# Mutating a nanobody against Sigma-70 region 4

The target was Sigma-70, region 4, from Anaerotignum, possibly as a single domain: MTLEELREAQKISRDIIKLLDEKDKAEAAGDLAEVERLYHDMRICNYKLRTIKAAIDRIPDLRIRTAAICRYLLDMSWRDVAQHLGQEETPDGIRAALERHIRKCGGMYDE

The starting nanobody, numbered sequentially along its chain, was: EVQLVESGGGVVQPGGSLRLSCVASRIISDEREGAWYRQTPGNQRDWLATILSGGSTSYADSVKGRFTVSRDNAKNTVYLQMNSLRPEDTALYYCRDVPYFYWGQGTLVTVSS

Folding the sequences together gives this model.
Amino acid sequence: MTLEELREAQKISRDIIKLLDEKDKAEAAGDLAEVERLYHDMRICNYKLRTIKAAIDRIPDLRIRTAAICRYLLDMSWRDVAQHLGQEETPDGIRAALERHIRKCGGMYDE
Amino acid sequence: EVQLVESGGGVVQPGGSLRLSCVASRIISDEREGAWYRQTPGNQRDWLATILSGGSTSYADSVKGRFTVSRDNAKNTVYLQMNSLRPEDTALYYCRDVPYFYWGQGTLVTVSS
Repeated sequence: MTLEELREAQKISRDIIKLLDEKDKAEAAGDLAEVERLYHDMRICNYKLRTIKAAIDRIPDLRIRTAAICRYLLDMSWRDVAQHLGQEETPDGIRAALERHIRKCGGMYDE
Repeated sequence: EVQLVESGGGVVQPGGSLRLSCVASRIISDEREGAWYRQTPGNQRDWLATILSGGSTSYADSVKGRFTVSRDNAKNTVYLQMNSLRPEDTALYYCRDVPYFYWGQGTLVTVSS
């Protein structure tokens, strides 16, 4: 996987939140056809996220794997990612380490 | 297919505590990964807390120090312990699994005097 694919996964994570919002409004309005259409769109988004998660899970470095999940699949800020990793992590430090790793090794985690 | 079911919501006074549970209908993974979100009317779902494999956790600033995420892998369950509850914590609370990104149906928490 590439950094571009990870950034697309982050956009998909944002899109799912919007789709859930639209689904809740459609349910409240009794628009069952729209609810079904939105569930279909969310299922496609979830499948794309699962594909990226599987590639991330093959990263042996726990620090990099954890950062990738938090940043790109959960849409957390780099500040919150560093906080999740704990002591001695900085937002810029973990971002740089993750991006360097993916540029050098990201293709190794593809199917 | 996996279903997530939240429970433990209810009505409490300011300063009170609640413990939410998120049970998955079958085992998702050896170590349960999940996240908690909440939603108020007119707003999108906001992230609150995350627990990943290996047990690492993180929290949004608005709940840090008051909320604790935990899990019981034998029960296939993720928890959210909510202490020092405030009226602004009134919301629908949702859990989400991380490996497959399923969502629960939500449990309502109302904090009012």

All structures and binding effects described here come from prediction rather than measurement.

## Y102L

The CDR3 mutation Y102L was predicted to improve binding. The tyrosine had rested against target R50, whereas the smaller leucine met N46 on the same helix. Elsewhere, binder E1 gained a salt bridge to target R43, while binder R45 lost one to target D24, so the benefit may have reflected a broader adjustment. This variant became the parent sequence.

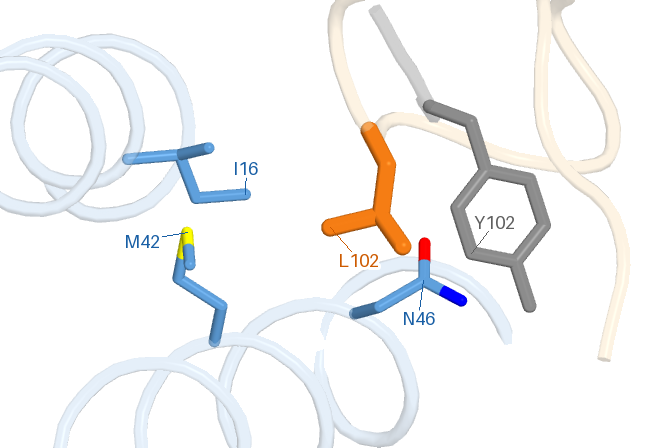
Y102L near target I16, M42 and N46, with the old side chain gray, the new one orange and target residues blue. Dashes in these pictures mark polar contacts in a single prediction; some don't hold up in repeat predictions, and the text doesn't count them.

## S56I and Y100F

Together, S56I in CDR2 and Y100F in CDR3 were predicted to be severely damaging. The serine had hydrogen-bonded to target H84, which isoleucine's hydrocarbon side chain cannot do, and I56 lay against target L62 instead. F100 kept the tyrosine's contact with target R50. Losing the H84 bond plausibly contributed, and the variant was discarded.

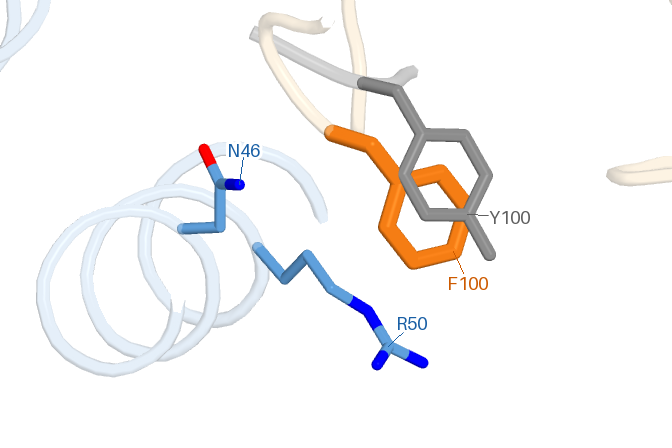
Y100F beside target N46 and R50.

## R96A and Y100K

The modelled interface deteriorated sharply with the CDR3 pair R96A and Y100K. The arginine had touched and hydrogen-bonded to target S13, while the short alanine found no steady partner. K100 bonded to target R50 through its backbone but lacked the tyrosine's packing, and it brought a positive charge near another. Either mutation could have been responsible, and neither was kept.

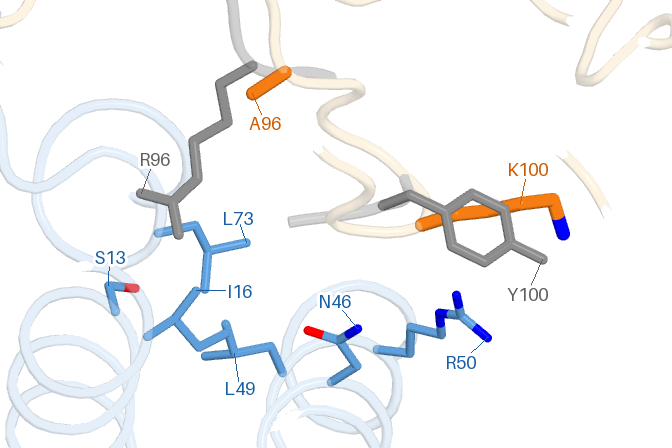
R96A and Y100K with target S13, I16, N46, L49, R50 and L73.

## Y100F

On its own, Y100F was predicted to impair binding. Both rings lay against target R50, so the local contacts did not explain the cost of removing the hydroxyl. The penalty was smaller than with S56I present, suggesting that the isoleucine had added harm of its own. The parent sequence stayed unchanged.

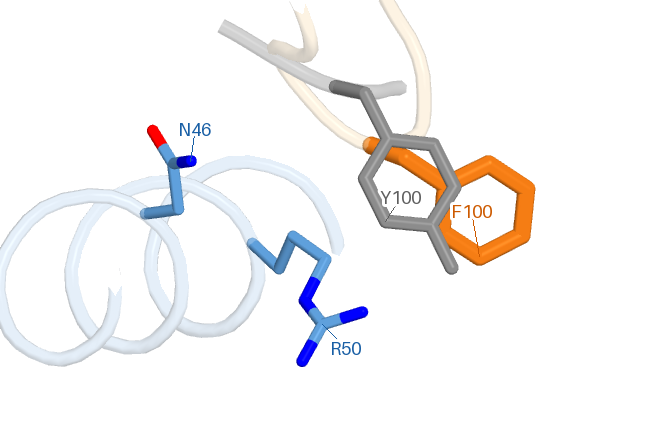
Y100F alongside target N46 and R50.

## L52F and F101Y

Combining L52F in CDR2 with F101Y in CDR3 was predicted to destabilize the complex greatly. F52 added target C70 and L74 to the leucine's contact with H84. F101 had nestled among target L49, R50, K53 and L73, but the tyrosine traded R50 and K53 for S13 and I16 and hydrogen-bonded to the L73 backbone. The larger side chains may have displaced a good fit, and both were rejected.

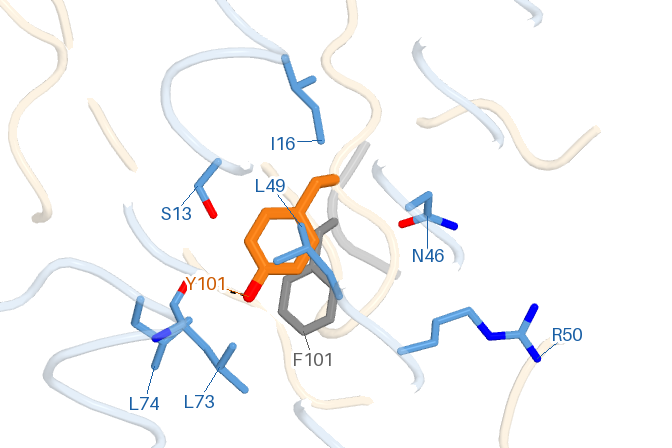
F101Y among target S13, I16, L49, R50 and L73.

## S58A

Binding was predicted to suffer with S58A in CDR2. Alanine still touched target H84 and also met Q83, but without a hydroxyl it lost the serine's hydrogen bond to H84. A polar link to this target loop appeared useful, and the serine stayed.

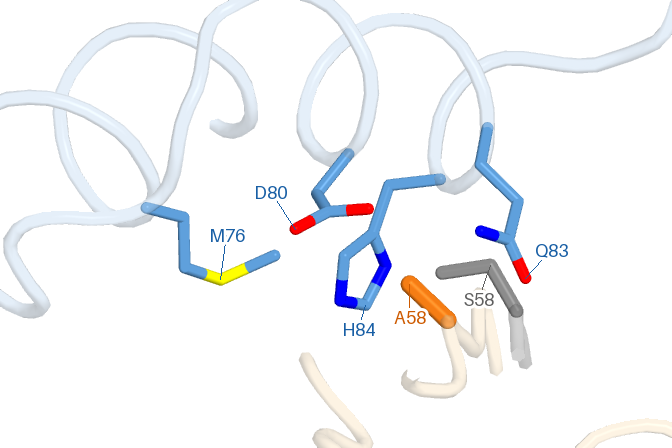
S58A near target M76, D80, Q83 and H84.

## L52I

L52I was predicted to be highly damaging. Isoleucine kept the leucine's contact with target H84 and added the helix residues T66 and I69, while binder Y37 lost a hydrogen bond to the target L74 backbone. Isoleucine branches closer to the main chain, which may have fitted poorly here despite the extra contacts. It was not adopted.

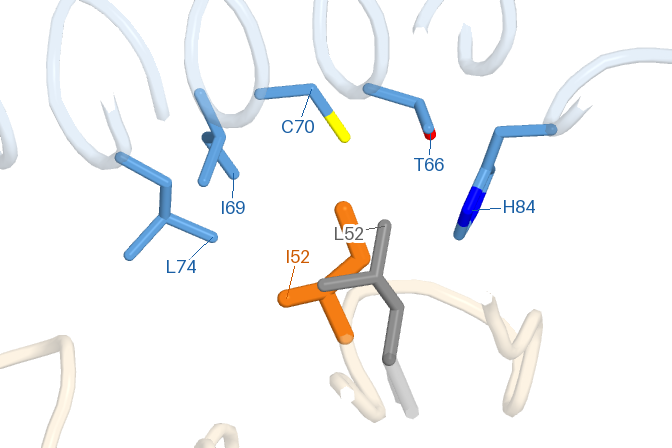
L52I with target T66, I69, C70, L74 and H84.

## P99Q

The modelled interface improved with P99Q in CDR3. Proline had only grazed target R50, and glutamine brushed R50, K53 and D57 without a firm contact. Elsewhere, framework Q44 and R45 settled against target I17 and L20, although some other contacts disappeared. Freeing the backbone from proline's ring may have let the loop sit better. The new parent sequence carried Y102L and P99Q.

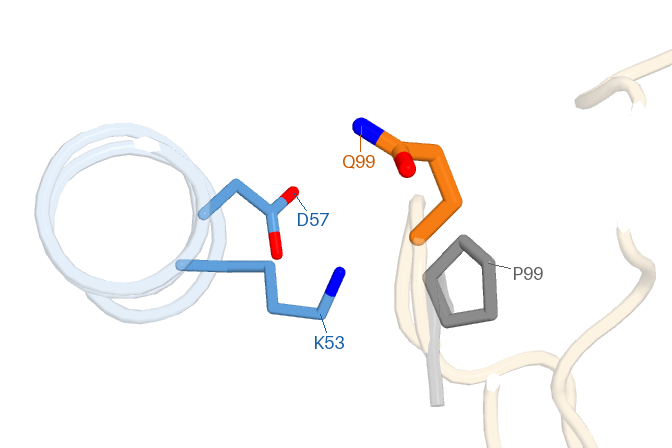
P99Q near target K53 and D57.

## Y100V

Y100V was predicted to be tolerated, with essentially no change in binding. The tyrosine's packing against target R50 gave way to a hydrogen bond from the valine backbone. An aromatic ring therefore seemed dispensable, perhaps because that bond compensated. With no clear gain, the parent sequence kept Y100.

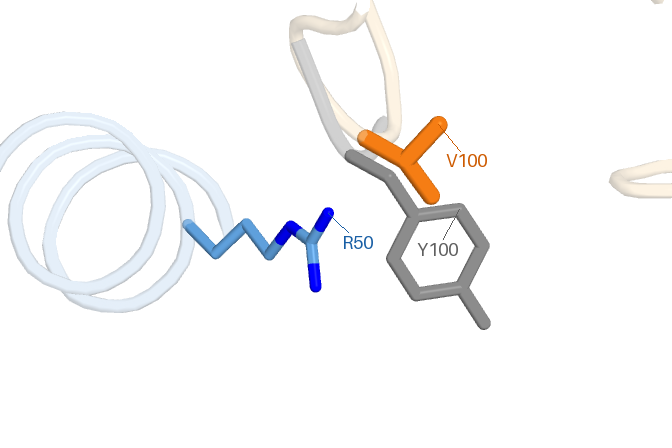
Y100V beside target R50.

## T50S and S58I

The CDR2 pair T50S and S58I was predicted to impair binding severely. Threonine had lain against target L74 and H84, whereas serine, a methyl group smaller, scarcely reached L74. I58 touched target M76 and H84 but lost the hydrogen bonds to H84, as did binder S56. A new backbone bond from binder T57 apparently could not make up for this, and the pair was dropped.

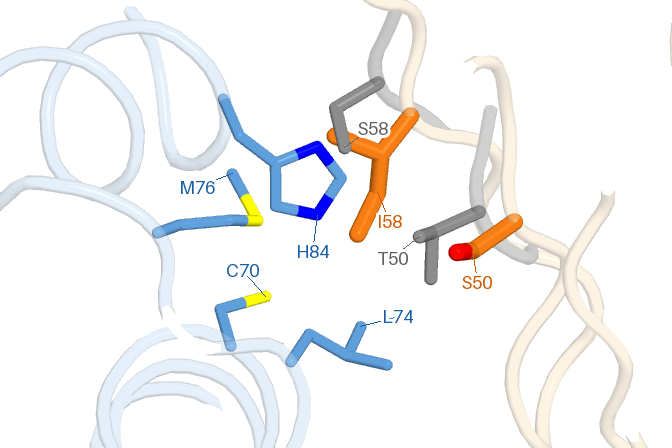
T50S and S58I with target C70, L74, M76 and H84.

## L52H and Y100N

A large destabilization of the complex was predicted for L52H with Y100N. H52 exchanged target I69 for T66 and C70 and hydrogen-bonded to H84, while binder T50 and S56 stopped packing against that residue. N100 only skimmed target N46 and R50. Both mutations replaced a largely nonpolar contact surface with a more polar one, a possible cause, and neither was retained.

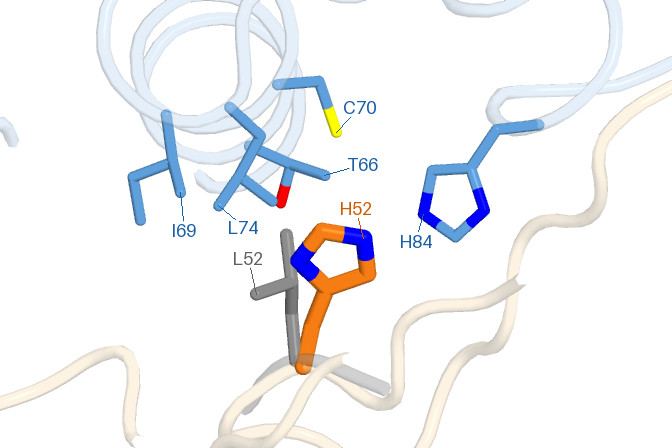
L52H near target T66, I69, C70, L74 and H84.

## Q99S

Q99S was predicted to be neutral. Serine only brushed target R50, giving up the glutamine's faint contacts with K53 and D57. This supported the idea that the earlier gain came from removing proline rather than from anything specific to glutamine. Q99 remained in the parent sequence.

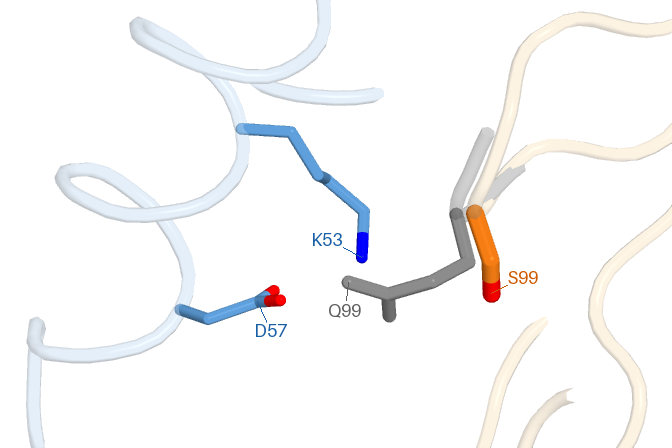
Q99S near target K53 and D57.

## S58V

The modelled interface deteriorated with S58V. Valine touched target M76, D80 and H84, but the serine's backbone and side-chain hydrogen bonds to H84 were gone. As with alanine, nonpolar contact seemed an inadequate substitute for a polar link, and the variant was set aside.

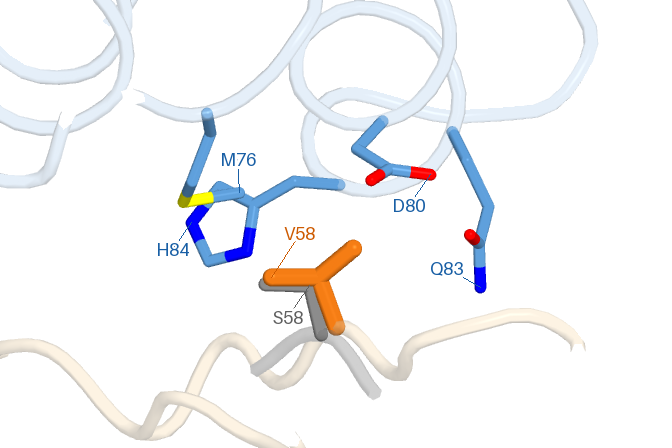
S58V with target M76, D80, Q83 and H84.

## T50Y

T50Y was predicted to destabilize the complex substantially. The ring added target C70 and M76 to the threonine's contacts with L74 and H84. However, binder L52 no longer rested against target I69, nor binder S56 against H84. The bulky side chain probably crowded its CDR2 neighbors out of place, and threonine was retained.

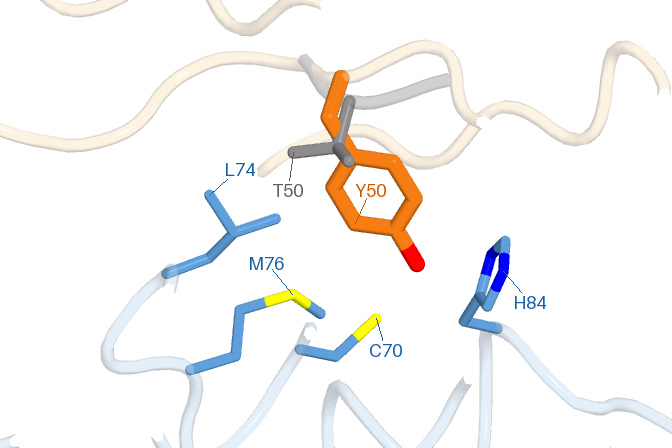
T50Y among target C70, L74, M76 and H84.

## L52N and Y100I

L52N together with Y100I was predicted to be very damaging. The leucine had touched target I69 and H84, and the tyrosine target R50, but the variant could not be placed reliably enough to assign new contacts. Since the similar Y100V was tolerated, the polar N52 was the likelier, though unproven, cause. The parent sequence was unchanged.

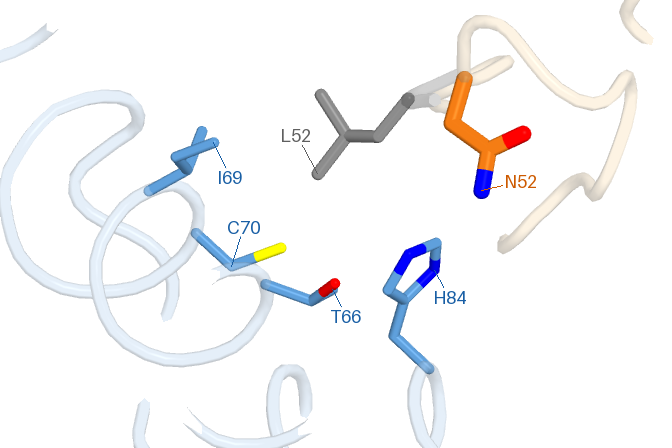
L52N with target T66, I69, C70 and H84.

## S56R and T57W

The neighboring CDR2 mutations S56R and T57W were predicted to impair binding. R56 left target H84 to lie against L62 and hydrogen-bond to T66. W57, like the threonine before it, hardly met target H84, so its large ring added little. The new contacts may not have repaid the lost H84 bond, and the pair was discarded.

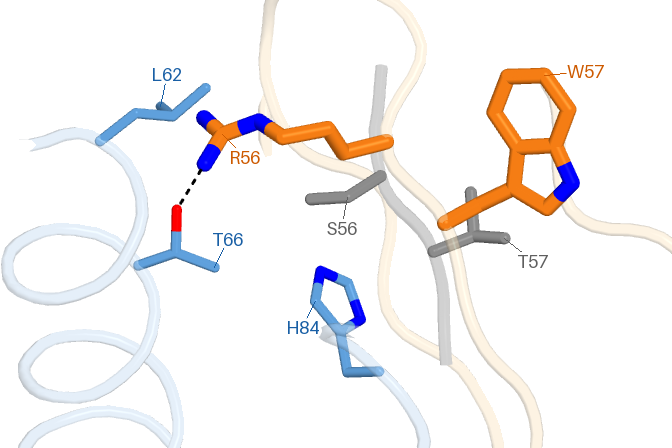
S56R and T57W near target L62, T66 and H84.

## S58R and R96L

S58R in CDR2 with R96L in CDR3 was predicted to be advantageous. Arginine gave up the serine's bonds to target H84, but its long side chain lay against C70, M76 and Q83 and hydrogen-bonded to the V81 backbone. Binder Y59 also gained a backbone bond to target Q83. Position 96 was peripheral in both models: arginine had grazed target I16, L49 and L73, and leucine grazed L74.

The contacts pointed to R58, which combined packing with a polar anchor, but neither mutation was tested alone. Both entered the parent sequence.

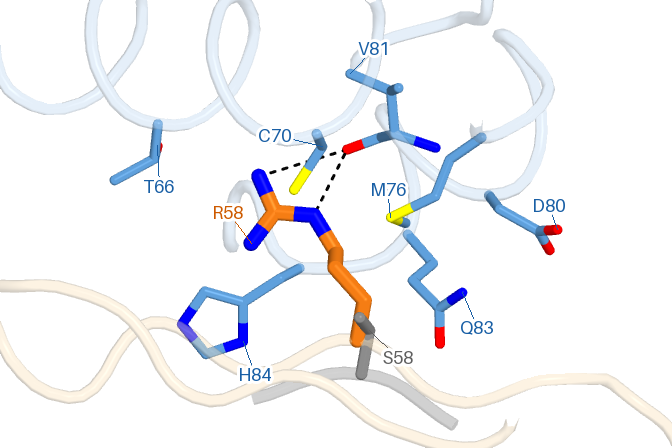
S58R among target C70, M76, V81, Q83 and H84.

## S53F and R58F

The modelled interface deteriorated when S53F and R58F were combined in CDR2. F53 packed against target L62, R65 and I69, a helix the serine had scarcely reached. F58 kept target C70 and M76 and added T66 and H84, but lost Q83 and the bond to V81. Binder Y59 also lost its bond to target Q83. Polar links again seemed worth more than added nonpolar contact, and the variant was rejected.

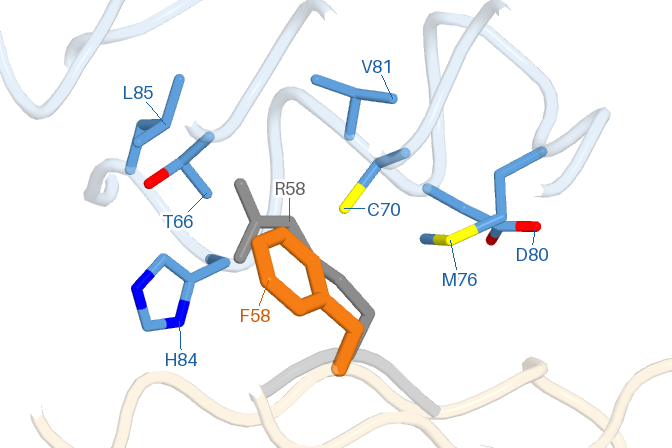
R58F with target T66, C70, M76, V81 and H84.

## S56Q and R58H

S56Q with R58H was predicted to impair binding greatly. The serine had touched target T66, and glutamine hydrogen-bonded to it while meeting L62. H58 touched only target H84, surrendering the arginine's contacts with C70, M76, V81 and Q83. Histidine's shorter reach was a plausible cause, although the two effects were not separated. Neither mutation was kept.

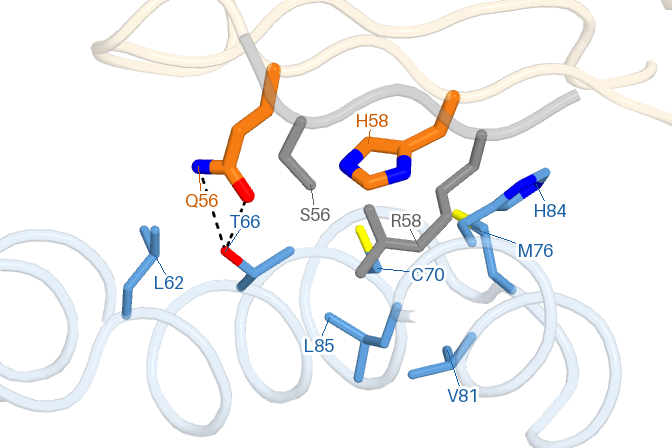
S56Q and R58H near target L62, T66, C70, M76, V81 and H84.

## The final design

The best design carried S58R, R96L, P99Q and Y102L. It was predicted to bind far better than the starting nanobody, with a confidently modelled interface.

Its sequence was: EVQLVESGGGVVQPGGSLRLSCVASRIISDEREGAWYRQTPGNQRDWLATILSGGSTRYADSVKGRFTVSRDNAKNTVYLQMNSLRPEDTALYYCLDVQYFLWGQGTLVTVSS

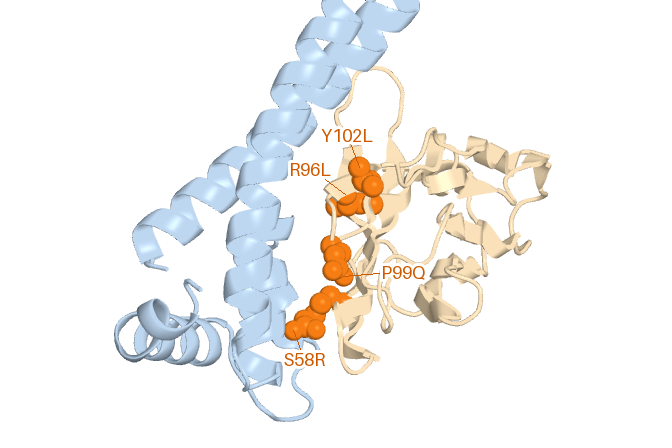
The final complex, with the target pale blue, the binder pale orange and the mutated side chains as orange spheres.

## What the target wants from a binder

The predictions favored compact side chains in CDR2: T50 against target L74, L52 against T66 and I69, and S56 against T66. Every variant that replaced one of these fared worse, though only T50Y and L52I were isolated. At binder position 58, they favored a hydrogen bond to the target's V81 to H84 stretch, from serine or, in the best design, from an arginine that also covered C70 and M76.

In CDR3, the models placed V98 against target L74, Y100 against R50, and F101 among L49, R50, K53 and L73. They favored tyrosine or valine over phenylalanine at 100, glutamine or serine over proline at 99, and leucine over tyrosine at 102.

The remaining supports were never mutated. Binder E33 and D61 formed salt bridges with target K53 and R79, W47 covered target M76 and D80, and Q44, R45 and W103 together covered target I17 and L20.

The predictions argued against bulk at binder position 50, altered shape at 52 and purely nonpolar side chains at 58. Extra contacts often accompanied weaker predicted binding, especially when they came at the expense of a hydrogen bond or a neighbor's fit.